# Fitting a minibinder to a bacterial ArsR-type protein

A tryptophan stands out from one helix of the target, a bacterial HTH arsR-type domain-containing protein, amid a stretch of hydrophobic side chains bordered by charged ones. The starting binder, 66 residues long, lays two helices across this surface.

Target sequence: MTEFDEEDRADALFHALADRTRRDIMRRVLAGEYSVSALAAKYDMSFAAVQKHVAVLQKAGLLTKRRDGREQLASGDVTAVRSVASMLTELEQVWRGRIARIDELLASDPTSHTEPKE

Starting binder: SKDDLDDFKNKQRKAISFIKEAAKKASEALDELEEKDGDKDNEELIDSVLEPLMKALAAYLAFPSS

Predicted starting complex, target first:
């Protein structure tokens, strides 16, 4: 997994979780399974608006749906949430490397004329 | 300027510390969640994971990579 792939994934996860309603949906579906109808009943918005939120979470991989008769049941993916924590640890390492590289460049910059050839 | 570079580094170090703490809290909360019975998960525990993670992601994404 490259640094670029991690940043794309971080952006997708941030977008999915930036919305207060979507965070509340995740809290509920990690605690139990809910039909999309049951989720819609908890919010003062249209059924279609709630479906759109669920679709965003599903596309980001944070939520899965399964069919149970005539209903779609949503549940949160605990493994996916754990992978967010792991991804943040990896991003921390990248970031520490960037700071260390800046420090190295500043320490090596030109008072010594370490540019060996031109 | 030197003051601008020091400020940039300090902001980066703060973001790193925030990300590290959020990842630690999330991992600890998820370990506790997995030790409990199935779908009787504590909603407060789950919320204590998600908001710090979202804020850590926001902090990471607010600083451009070079």
């Amino acid at each position: 997994m490259t640094e670029f792939d991690e940043e794309d994934r971080a952006d997708a996860l941030f977008h999915a979780l930036a919305d207060r309603t979507r965070r509340d949906i995740m809290r509920r579906v990690l605690a139990g399974e809910y039909s999309v109808s049951a989720l819609a009943a908890k919010y003062d918005m249209s059924f279609a608006a709630v479906q759109k939120h669920v679709a965003v979470l599903q596309k980001a991989g944070l939520l899965t749906k399964r069919r149970d008769g005539r209903e779609q049941l949503a549940s949160g993916d605990v493994t996916a949430v754990r992978s967010v924590a792991s991804m943040l640890t990896e991003l921390e390492q990248v970031w520490r490397g960037r700071i260390a590289r800046i420090d190295e460049l500043l320490a090596s910059d030109p008072t010594s004329h370490t540019e060996p050839k031109e | 300027s030197k003051d601008d570079l020091d400020d940039f580094k300090n902001k980066q170090r703060k973001a790193i510390s925030f990300i590290k703490e959020a990842a630690k809290k999330a991992s600890e909360a998820l370990d506790e969640l997995e030790e409990k019975d199935g779908d009787k998960d504590n909603e407060e525990l789950i919320d204590s994971v998600l908001e710090p993670l979202m804020k850590a992601l926001a902090a990471y994404l607010a600083f451009p990579s070079s």

All structures and binding outcomes here are computed; none comes from an experiment. Each round makes one mutation in the baseline, the best binder so far.

## Lysine in place of Ser27

Ser27, in the binder's first helix, only grazes the target's Arg82. What does a long, positive side chain do here?

Predicted affinity is about the same, so the baseline stands. The lysine rests on the target's Ala85 and hydrogen-bonds to Thr89, but immobilizing such a flexible chain may cost what these contacts earn.

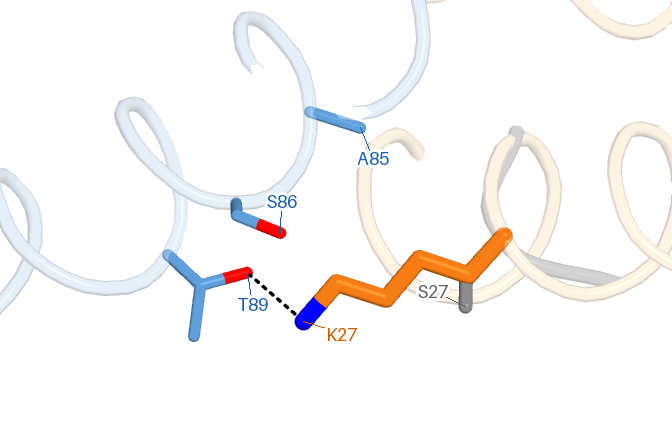
Lysine in place of Ser27 near the target's Ala85 and Thr89, with the old binder overlaid on the new pose: old side chain gray, new one orange, target residues blue. The close-ups each come from a single predicted structure, whose polar contacts are dashed; a bond that most other predictions lack is treated as absent in the text.

## Leucine in place of Ile16

Ile16, in the first helix, lies against the target's Glu92, Trp95, Arg96 and Ile99. Does moving its branch point matter?

Computed binding goes up, and Leu16 joins the baseline. It keeps the first three partners and loses Ile99, while the binder's Lys20 no longer sits close to the like-charged target Arg96. That relief, or leucine's greater ease in a helix, may explain the gain.

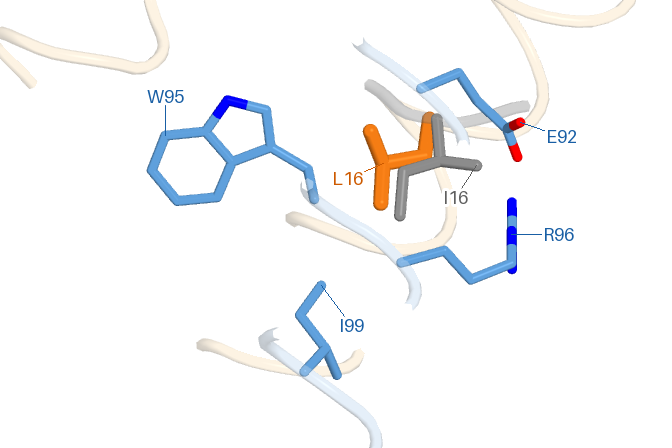
Leucine in place of Ile16, with the target's Glu92, Trp95, Arg96 and Ile99.

## Phenylalanine in place of Leu61

Leu61, late in the second helix, touches the target's Phe14. How does an aromatic ring compare?

Predicted affinity hardly moves, and leucine stays. The ring reaches the target's Ala10 and Asp11 as well as Phe14, and the binder's Tyr60 gains a hydrogen bond to the target's Glu7. These peripheral contacts seem to add little.

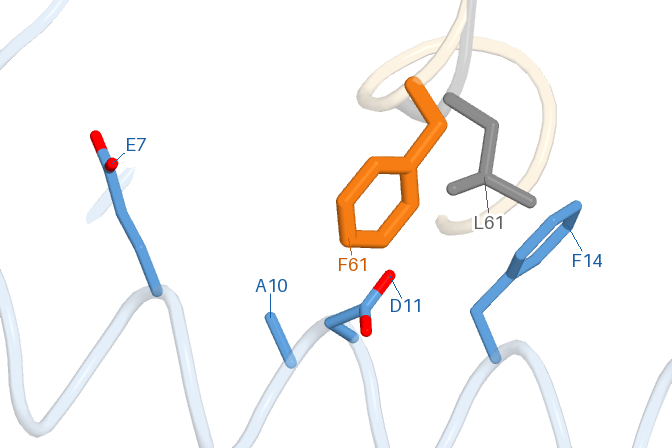
Phenylalanine in place of Leu61, with the target's Glu7, Ala10, Asp11 and Phe14.

## Aspartate in place of Leu57

One turn earlier, Leu57 also leans on the target's Phe14. What happens when it becomes a short acid?

Computed binding goes down, and the mutation is dropped. No reliable pose emerges. Burying a carboxylate against a hydrophobic patch probably strips away its water without offering a polar partner.

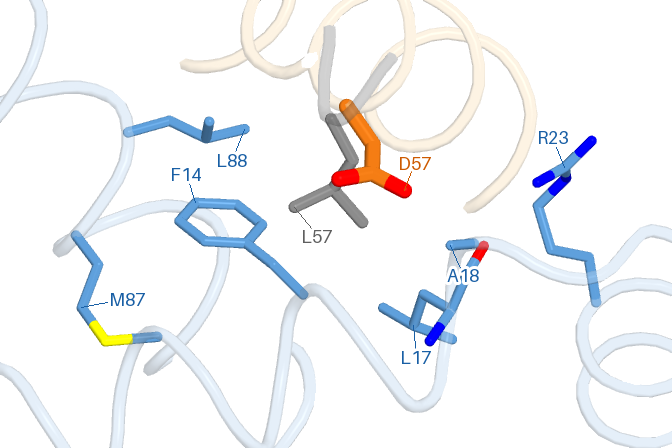
Aspartate in place of Leu57, with the target's Phe14, Leu17 and Leu88.

## Tyrosine in place of Met54

Met54, midway along the second helix, contacts the target's Arg23. How does a rigid ring with a hydroxyl fare?

Predicted affinity is much higher, and Tyr54 enters the baseline. It packs against the target's Leu17 and Arg23 and hydrogen-bonds to the Arg23 backbone. The binder's Tyr60 also picks up the target's Phe14, though binder residues Leu50 and Ala56 each lose a contact. The ring likely fills the space while its hydroxyl anchors it.

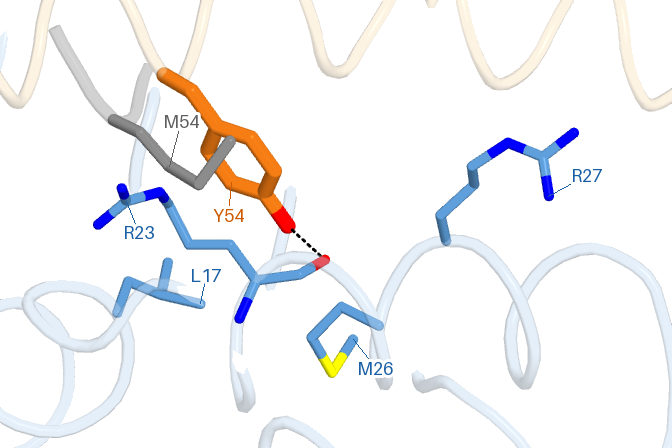
Tyrosine in place of Met54, with the target's Leu17, Arg23, Met26 and Arg27.

## Phenylalanine in place of Tyr60

The binder's Tyr60 sits against the target's Phe14, Leu88 and Leu91. What follows from removing its hydroxyl?

Computed binding goes down, so tyrosine remains. Phenylalanine keeps Phe14 and Leu91 but trades Leu88 for Trp95. The hydroxyl may help position the ring, though it has no steady hydrogen bond to the target in the baseline.

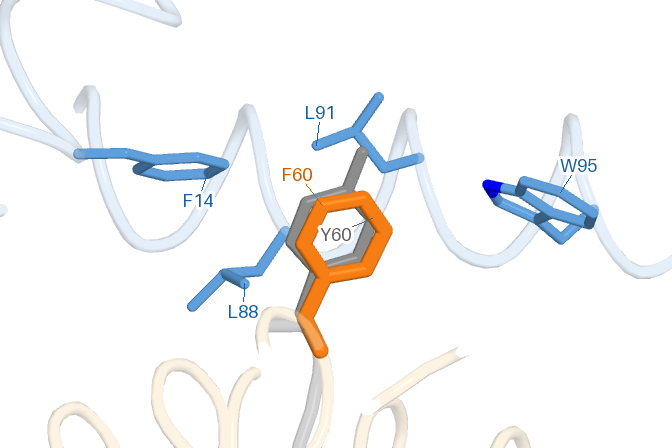
Phenylalanine in place of Tyr60, with the target's Phe14, Leu88, Leu91 and Trp95.

## Alanine in place of Lys9

Lys9, early in the first helix, forms a salt bridge with the target's Asp103. What if only a methyl group is left?

Predicted affinity is lower, and the lysine is retained. Alanine merely brushes the target's Ile99. The lost charge pair is the likely cause, even though the binder's Arg13 still pairs with Asp103.

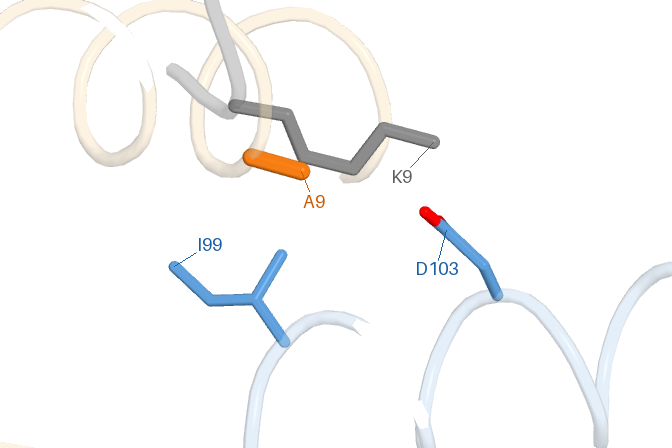
Alanine in place of Lys9, with the target's Ile99 and Asp103.

## Glutamate in place of Lys40

Lys40, in the loop between the binder's helices, has no steady target partner. Does reversing its charge register?

Computed binding goes down, leaving the baseline as it is. The glutamate has no partner either, but contacts shift elsewhere: the binder's Asp47 loses its salt bridge to the target's Arg27, and Tyr54 loses its hydrogen bond. Another acid in an already acidic loop may disturb how the helices sit.

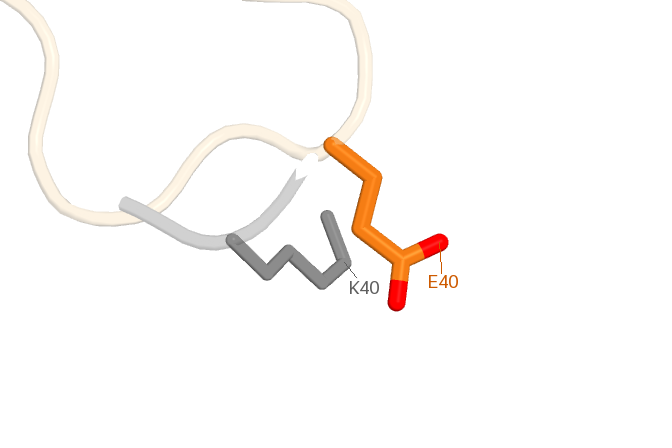
Glutamate in place of Lys40, with the old binder overlaid on the new pose and no target residue close enough to draw.

## Lysine in place of Arg13

Arg13, in the first helix, shares the target's Asp103 with the binder's Lys9. How do the two bases compare?

Predicted affinity holds level, and arginine stays. Lysine makes the same salt bridge, suggesting that either positive group serves.

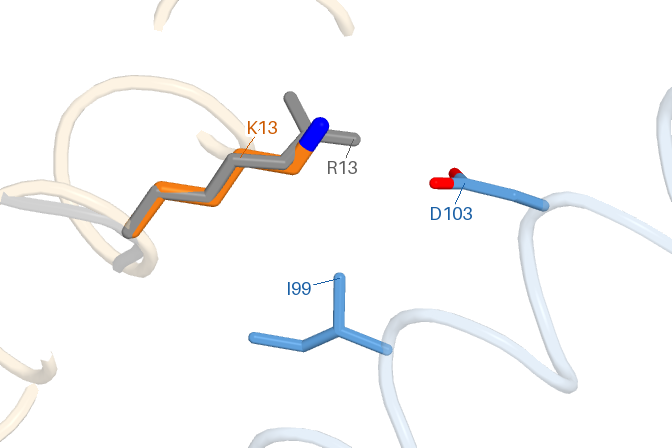
Lysine in place of Arg13, with the target's Ile99 and Asp103.

## Glutamate in place of Asp3

Asp3, at the start of the first helix, makes no lasting target contact. What does one more methylene do?

Computed binding is essentially unchanged, as is the baseline. The glutamate keeps the charge and likewise finds no partner.

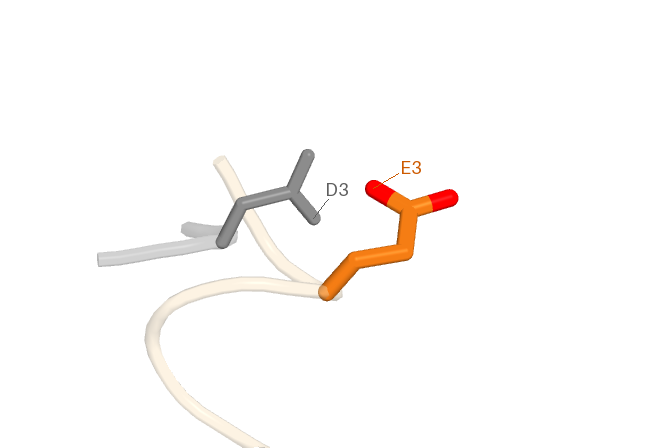
Glutamate in place of Asp3, with no target residue close enough to draw.

## Leucine in place of Gly38

Gly38, in the connecting loop, has no consistent contact with the target. What comes of adding a hydrophobic side chain?

There is no real change in predicted affinity, so glycine stays. Leucine makes no steady contact, and the loop apparently accommodates it.

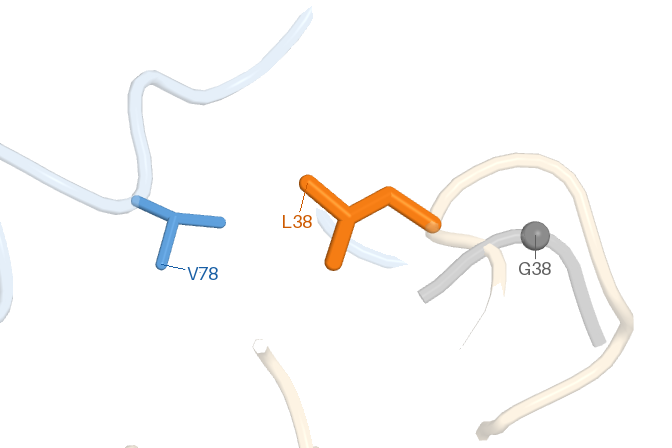
Leucine in place of Gly38, with the target's Val78.

## Lysine in place of Ala56

Ala56, in the second helix, just skims the target's Leu88. How does a longer, charged residue behave there?

Computed binding goes down sharply, and the mutation is discarded. The binder has no dependable pose. Alanine's light contact probably reflects a tight hydrophobic gap, unsuited to lysine's length and charge.

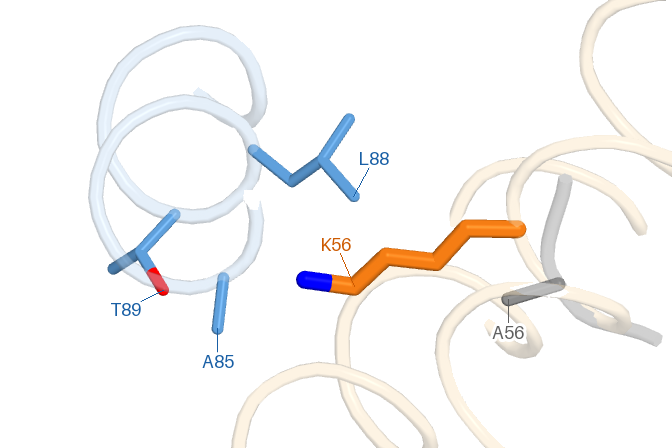
Lysine in place of Ala56, with the target's Ala85, Leu88 and Thr89.

## Aspartate in place of Glu34

Glu34, at the end of the first helix, rests on the target's Val78 and forms a salt bridge with Arg82. What does shortening it do?

Predicted affinity is lower, so glutamate remains. Aspartate preserves the bridge but loses Val78, suggesting that reach matters alongside charge.

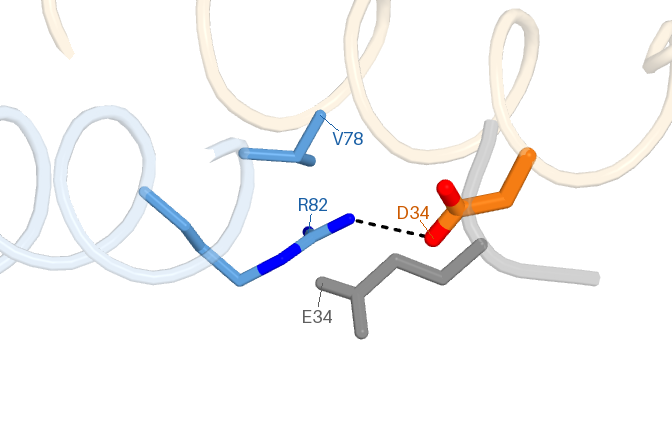
Aspartate in place of Glu34, with the target's Val78 and Arg82.

## Isoleucine in place of Leu57

The binder's Leu57 now nestles among the target's Phe14, Leu17 and Leu88. How does its isomer fit?

Computed binding stays about level, and the baseline keeps leucine. Isoleucine holds Phe14 and Leu17 and exchanges Leu88 for Val84. Together with the aspartate round, this implies that hydrophobicity matters more here than exact shape.

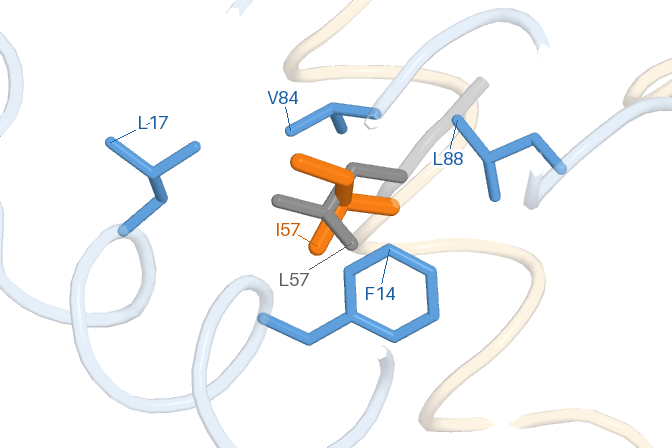
Isoleucine in place of Leu57, with the target's Phe14, Leu17, Val84 and Leu88.

## Serine in place of Tyr54

The binder's Tyr54 packs against the target's Leu17 and Arg23 and hydrogen-bonds to the latter's backbone. What does a hydroxyl do without the ring?

Predicted affinity is far lower, and tyrosine stays. Serine touches Leu17 and hydrogen-bonds to its backbone, but loses Arg23. Since methionine also trails tyrosine, the position seems to reward bulk and a well-placed hydroxyl together.

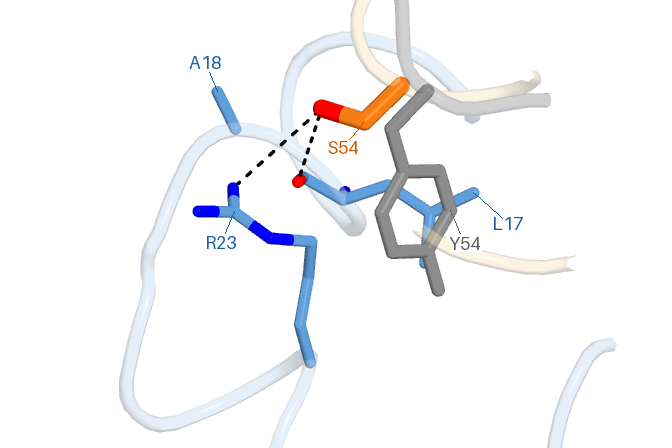
Serine in place of Tyr54 near the target's Leu17, Ala18 and Arg23, with the old binder overlaid on the new pose.

## Tyrosine in place of Leu16

The binder's Leu16 contacts the target's Glu92, Trp95 and Arg96. What happens with a ring beside that tryptophan?

Computed binding goes down, and leucine is kept. Tyrosine trades Arg96 for Leu91, while the binder's Phe63 and Ser65 lose the target's Trp95 and its Gln12 loses Ile99. The larger ring may crowd out its neighbours.

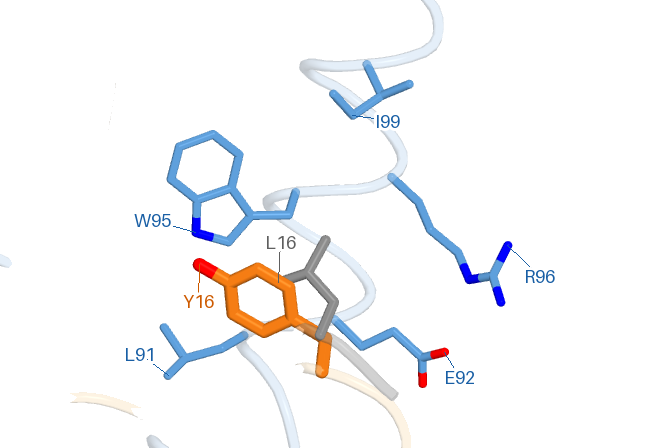
Tyrosine in place of Leu16, with the target's Leu91, Glu92, Trp95 and Arg96.

## Phenylalanine in place of Glu34

The binder's Glu34 engages both Val78 and Arg82 of the target. How does an uncharged ring compare?

Predicted affinity is much lower, so the baseline holds. Phenylalanine loses Val78 and scarcely meets Arg82. Aspartate gives up one interaction and the ring both, which plausibly explains the steeper fall.

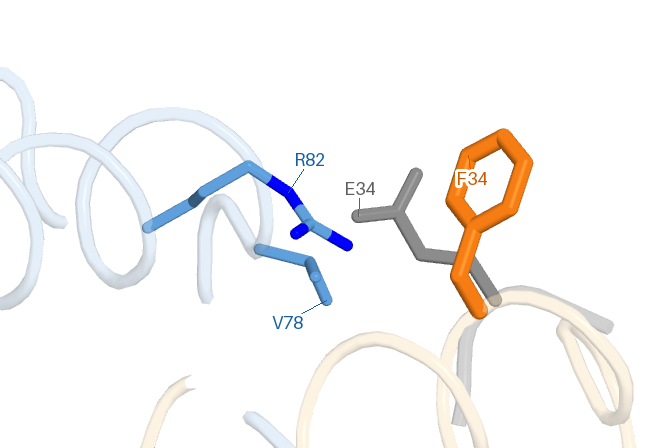
Phenylalanine in place of Glu34, with the target's Val78 and Arg82.

## Leucine in place of Ala22

Ala22, midway along the first helix, has no steady target contact. Does a larger side chain make a difference?

Computed binding goes down, and alanine stays. Leucine finds no target partner either, so the contacts do not explain the loss; crowding within the binder is one possibility.

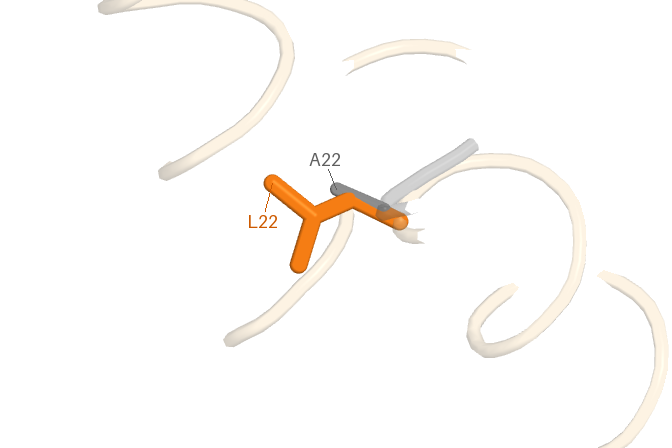
Leucine in place of Ala22, with no target residue close enough to draw.

## What the target wants from a binder

The best design carries leucine in place of Ile16 and tyrosine in place of Met54. Its predicted affinity is far higher than the starting binder's, and its interface is modelled with confidence.

Final binder: SKDDLDDFKNKQRKALSFIKEAAKKASEALDELEEKDGDKDNEELIDSVLEPLYKALAAYLAFPSS

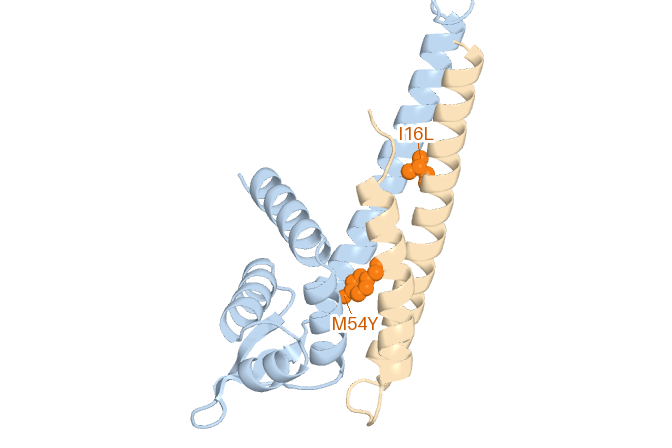
The final complex, with the target pale blue, the binder pale orange and the side chains that differ from the start as orange spheres.

Along the binder's second helix, the predictions favor tyrosine at 54, reaching the target's Leu17 and Arg23; leucine or isoleucine at 57, against Phe14 and Leu17; and tyrosine at 60, against Phe14, Leu88 and Leu91. In the first helix, they favor leucine at 16, beside the target's Trp95.

At the edges, they favor complementary charges: lysine at binder position 9 and either base at 13 for the target's Asp103, and glutamate at 34, long enough to meet both Val78 and Arg82.

The binder changes they disfavor include charged residues at 56 or 57, a small residue at 54 and aromatic bulk at 16 or 34. Extra contacts at 27 or 61 bring no predicted gain, and even positions off the interface need care, since leucine at 22 and glutamate at 40 both lower computed binding.